The target is the ribosomal RNA small subunit methyltransferase E PUA-like domain-containing protein from Flavobacteriaceae.

Target sequence: MQLFHNPNISNKTKLFSFSKEESRHIVKVLRKKIGDKLDITNGMGWLFTSKIISADIKKCVVSIETKTLQPKKNQLLLLL

Starting nanobody, numbered sequentially along the chain: EVQLVESGGGLVQAGGSLRLSCVASGITISHNVLAWYRQPPGNERDWVATILDDETIYADSVKGRFTVSRDNAKNTLYLQMNSLEPEDTATYYCWDDKYNIWGQGTLVTVSS

The predicted pose of the binder on its target:
Amino acid sequence: MQLFHNPNISNKTKLFSFSKEESRHIVKVLRKKIGDKLDITNGMGWLFTSKIISADIKKCVVSIETKTLQPKKNQLLLLL
Amino acid sequence: EVQLVESGGGLVQAGGSLRLSCVASGITISHNVLAWYRQPPGNERDWVATILDDETIYADSVKGRFTVSRDNAKNTLYLQMNSLEPEDTATYYCWDDKYNIWGQGTLVTVSS
């Protein structure tokens, strides 16, 4: 499972964009397209599920679909 | 009939401004993810901007020059384009994520 780490995503975020380096990786290396799902953690125990709405190699944009606080045991795994 | 119709395109000199409209019919766009794309002549369609509720994200090439907005009462998406450059020449399309539909496009030509 591909899990992306970004400390700047919050519970109120509806649209999120990745860095240029992560965007290139998502689009060119992982070959993700509009409609594909990505998981994101903020390093604070939250797991965000998202959908790609722009597969731009310089700025990949997702919409946030779900936000869940993981159990403490699983939160340590998300930090890794 | 479900459709998106763009308008407001035309010929403008570099440094000028245009405001594009995208009127939705047969669907309500008020809470949908909406986007503008553009297709320069002979090239692939490029992402321009996205709006969801009060959040917006822009391609770096247009940030600070273009503003996307929505009027829910008119079921209309807008793109205000300022400080236009010849590289902005393209057919501009609106897109609704929920219904996965595109407009027919409106041509913007920016002359030097």

All structures and binding effects here are predicted by computation, not measured.

What do L52Q and D97H do to the starting nanobody, the first template?

The candidate is predicted to bind far more weakly and has no reliable pose. In the template, L52 in CDR2 lies against target K14 and L15, and D97 in CDR3 forms a salt bridge with target K51. Losing either the nonpolar contact or the charge could be responsible.

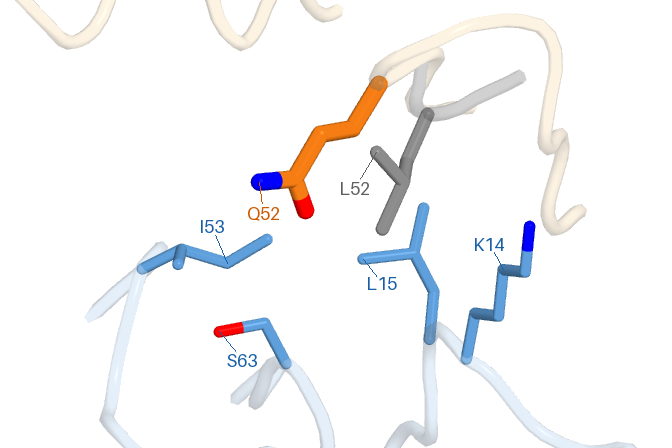
L52Q beside target K14 and L15, with the old side chain gray, the new one orange and target residues blue. Each close-up shows one of several predicted models, with close polar atoms joined by dashes; some don't hold up in repeat predictions, and the text doesn't count them.

How do V33T and I57T fare?

The calculation strongly disfavors them and finds no dependable placement. V33 in CDR1 touches target I53, while I57 in CDR2 rests on target L15, F16, S17 and V61. Threonine may be too polar for these largely hydrophobic surroundings.

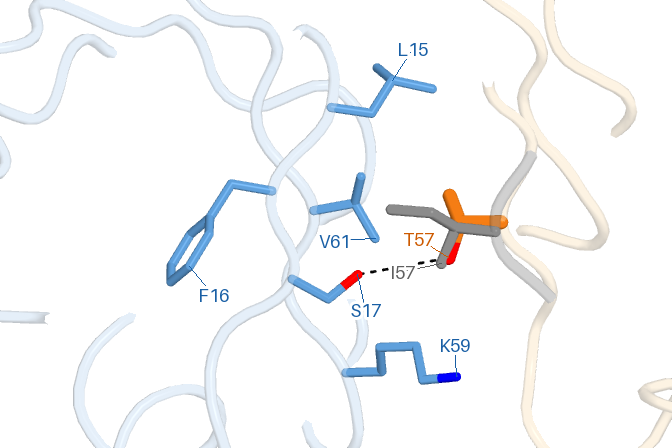
I57T with target L15, F16, S17 and V61.

What about T50F and E55Q in CDR2?

This candidate is predicted to bind much more tightly and becomes the template. T50 contacts target L15 and I53, whereas the larger F50 covers I53, S54 and V61. Q55 keeps glutamate's hydrogen bonds to the target backbone at K14 and L15 and adds one at K12.

Framework W47 gains hydrogen bonds to target S54 and D56, though binder D46 now approaches the like-charged D56. Binder V33 and Y37 lose their hold on target I53, as does W95 on target I34. The ring and the added bonds plausibly outweigh these costs, but neither substitution is tested alone.

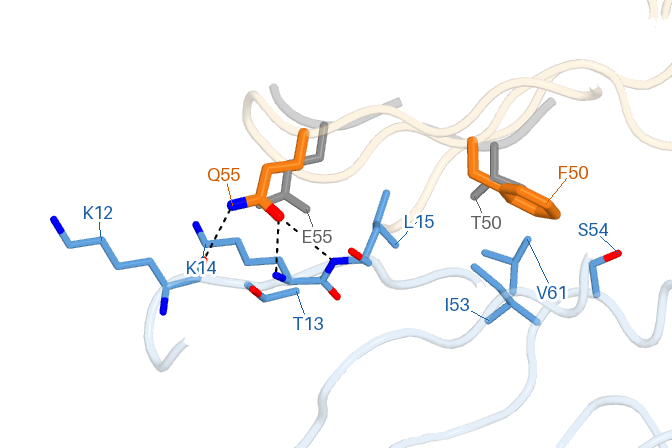
T50F and E55Q with target K12, K14, L15, I53, S54 and V61.

What happens with F50L and I57L?

Predicted binding is far weaker, with no trustworthy pose. Both positions stay hydrophobic, so the fit probably also depends on shape: a flat ring against target I53 and V61, or isoleucine's branching against L15 and F16.

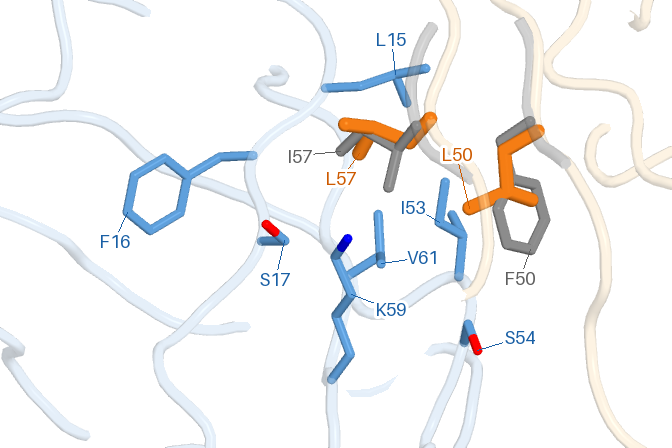
F50L and I57L with target L15, F16, I53 and V61.

And V33S with Y58R?

The pair is heavily disfavored by the calculation. Binder position 33 only grazes the target before and after, and position 58 in CDR2 keeps its backbone hydrogen bond to target K59. W47 loses its bond to target S54, but these modest changes do not fully explain the drop.

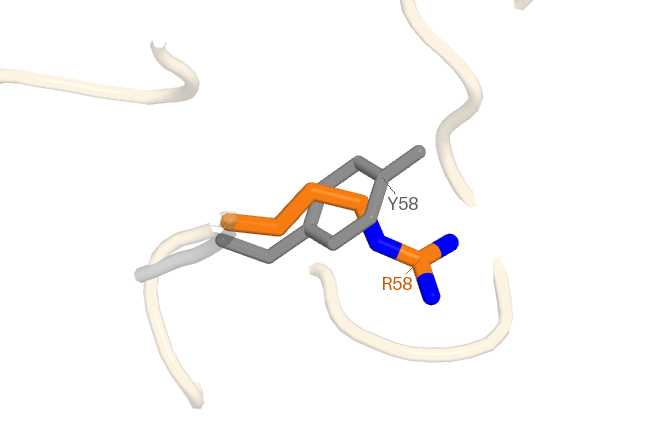
Y58R, with no target residue close enough to be drawn.

How does the calculation treat F50M and Q55D?

It disfavors them sharply and yields no convincing pose. Flexible methionine may not replace the ring over target I53 and V61. Aspartate is shorter than both glutamine and the original glutamate, and may not reach the target backbone around K14.

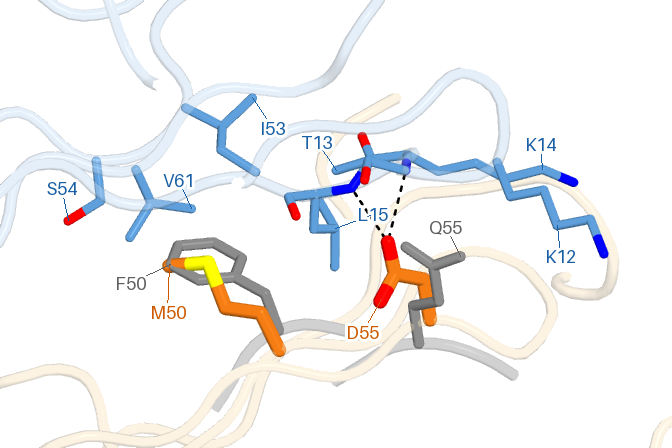
F50M and Q55D with target K12, K14, L15, I53 and V61.

What follows from I57P and Y58N?

The nanobody is predicted to bind much more weakly, in a different pose. P57 leaves isoleucine's patch and just brushes target I53, while N58 makes no lasting contact in place of the bond to target K59. Proline may distort the backbone that supports both interactions.

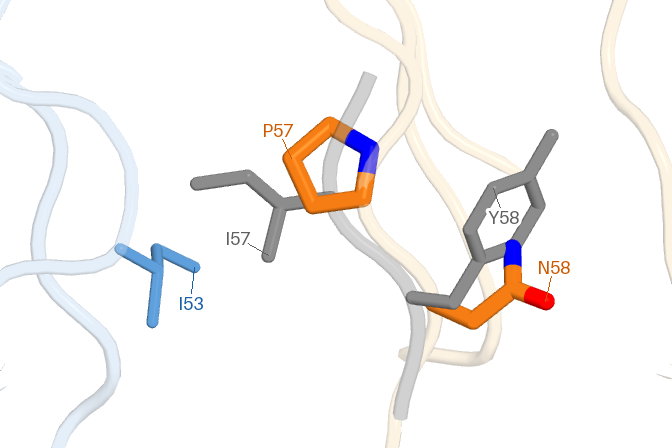
I57P and Y58N near target I53, with the old binder laid onto the new pose.

What is the effect of I57E and D97Y?

Binding is predicted to weaken greatly, and the pose is uncertain. Glutamate brings a charge to the hydrophobic patch around target L15, and tyrosine cannot form a salt bridge with target K51. Either could be costly.

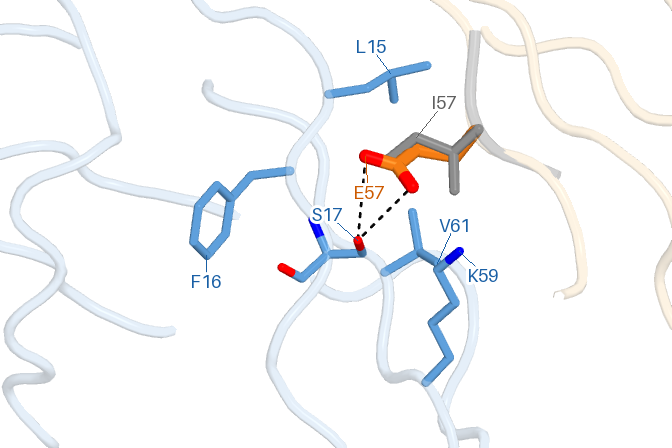
I57E with target L15, F16, S17 and V61.

Where do F50Y and D97H lead?

They are strongly disfavored by the calculation, which gives no reliable pose. Tyrosine keeps the ring but adds a hydroxyl that may fit poorly by target I53 and V61. Since the acid facing target K51 also goes, tyrosine cannot be judged separately.

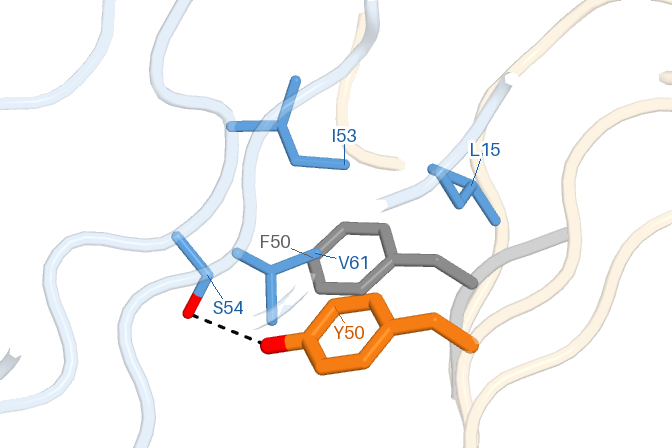
F50Y with target I53, S54 and V61.

How about D53A and Y58D in CDR2?

Predicted binding is essentially unchanged, and the template stays. Binder A53 still touches target K14 but loses the salt bridge, and D58 retains the backbone bond to target K59. Binder K63 no longer sits near that like charge. The salt bridge may be dispensable, or the changes may offset each other.

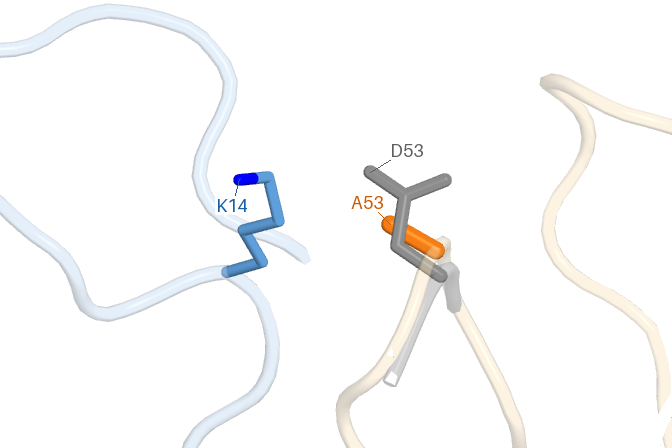
D53A beside target K14.

What do L52V and T56P change?

The candidate is predicted to bind more weakly. V52 still meets target K14 and L15, but proline at CDR2 position 56 loses threonine's faint contact with L15. Neighboring Q55 loses its backbone bond to target L15 and its contact with T13, suggesting a disturbed loop.

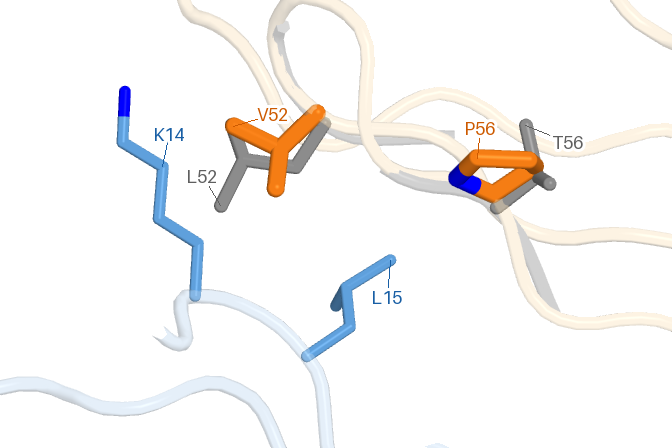
L52V and T56P with target K14 and L15.

How does F50T combine with I57E?

The calculation disfavors the combination by a wide margin. T50 returns to target L15 and I53, and E57 keeps L15 and V61 but loses F16 and S17. Binder V33 and Y37 regain target I53, while W47 loses both hydrogen bonds. Because Q55 remains, this reversal hints that F50 supports the template's arrangement, although I57E clouds the comparison.

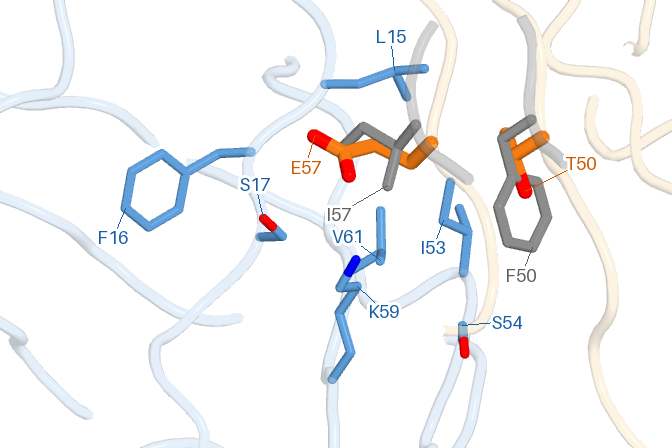
F50T and I57E with target L15, F16, I53 and V61.

What comes of I51H and L52F in CDR2?

The candidate is predicted to bind about as tightly as the template, which is retained. Binder position 51 only skims target L15 with either side chain. F52 contacts target K14 and L15 just as leucine does, so a ring apparently fits, though Q55 slips off target T13.

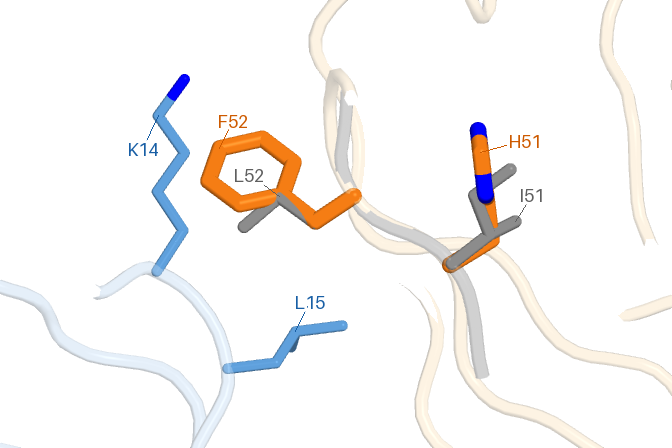
I51H and L52F with target K14 and L15.

And L52W with Y58W?

The calculation favors this candidate, which becomes the template. W52 keeps target K14 and L15 and extends to target S63, while W58 preserves the backbone bond to target K59. The wider reach of W52 is a plausible reason, though the two substitutions are not separated.

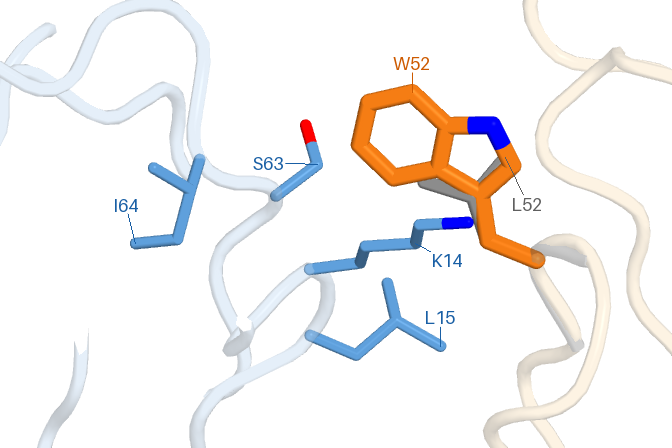
L52W with target K14, L15 and S63.

What do V33Q and I57F bring?

Much weaker binding is predicted, and the pose shifts. Position 33 remains marginal, while F57 keeps only target L15 of isoleucine's partners. Binder Y37 engages target I34 and I53, but W47 loses its hydrogen bonds. The ring may be too bulky to sit where isoleucine does.

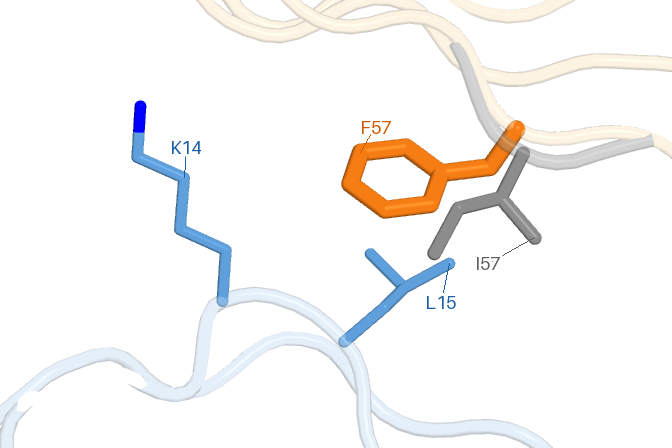
I57F near target K14 and L15, with the old binder laid onto the new pose.

What happens under F50G and I57G?

The calculation strongly disfavors them, leaving no credible pose. Glycine removes both side chains that cover the surface around target L15, I53 and V61, and may also loosen CDR2.

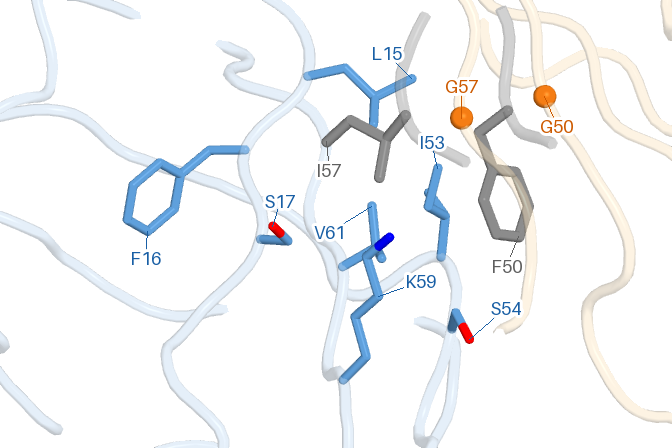
F50G and I57G with target L15, F16, I53 and V61.

How do F50P and D97S compare with the template?

They are predicted to bind far more weakly. P50 contacts target L15, I53 and V61 but not S54, and S97 replaces the salt bridge to target K51 with a backbone hydrogen bond. Renewed contacts from binder V33 and Y37 to target I53 apparently fail to compensate.

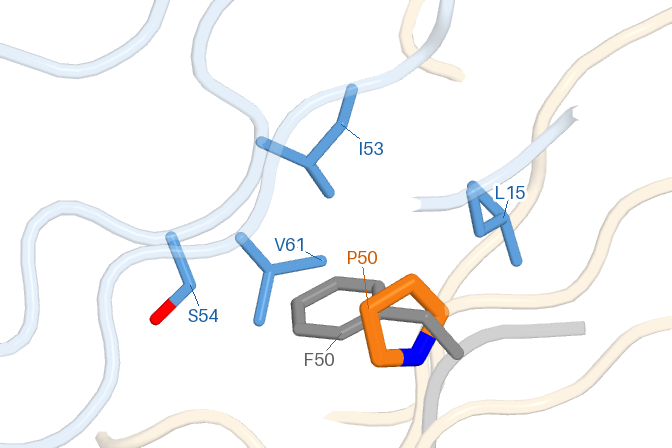
F50P with target L15, I53, S54 and V61.

What about F50W and I57Y?

The pair is markedly disfavored by the calculation, with no secure pose. Both side chains grow, and since their predecessors share target V61 as a partner, crowding is a possible cause.

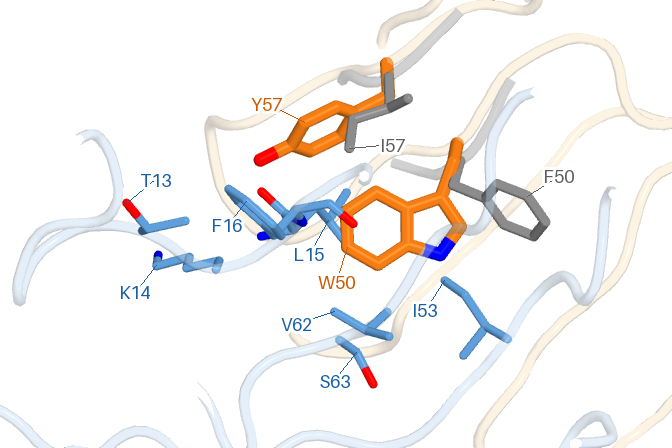
F50W and I57Y near target L15, F16 and I53, with the variant laid onto the earlier design's pose.

Which design comes out best overall?

The template carrying T50F, L52W, E55Q and Y58W does. It has a confidently modelled interface and is predicted to bind far more tightly than the starting nanobody.

Final sequence: EVQLVESGGGLVQAGGSLRLSCVASGITISHNVLAWYRQPPGNERDWVAFIWDDQTIWADSVKGRFTVSRDNAKNTLYLQMNSLEPEDTATYYCWDDKYNIWGQGTLVTVSS

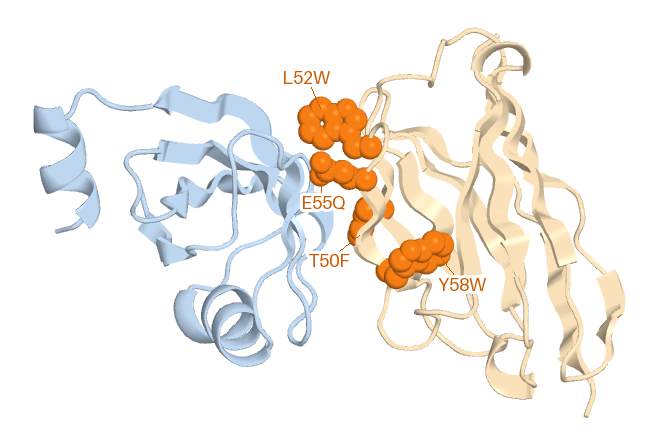
The final complex, with the target pale blue, the binder pale orange and side chains that differ from the start as orange spheres.

What does this target want from a binder?

The predictions favor a CDR2 that covers the target's strands with closely fitting hydrophobic side chains: F50 on target I53, S54 and V61, and I57 on target L15, F16, S17 and V61. Position 52 accepts leucine or phenylalanine, with tryptophan in the best design. Position 58 bonds through its backbone and can accommodate quite different side chains.

Around this core, the favored design uses Q55 to bond to the target backbone at K12, K14 and L15, and W47 to bond to target S54 and D56. Binder D53, D60 and D97 pair with target K14, K59 and K51, respectively, though D53 appears replaceable.

The predictions argue against replacing F50 or I57, even conservatively, removing the acid at 97, changing V33 to a polar residue, or putting proline in CDR2. Since every candidate pairs two substitutions, these position-by-position preferences remain inferences.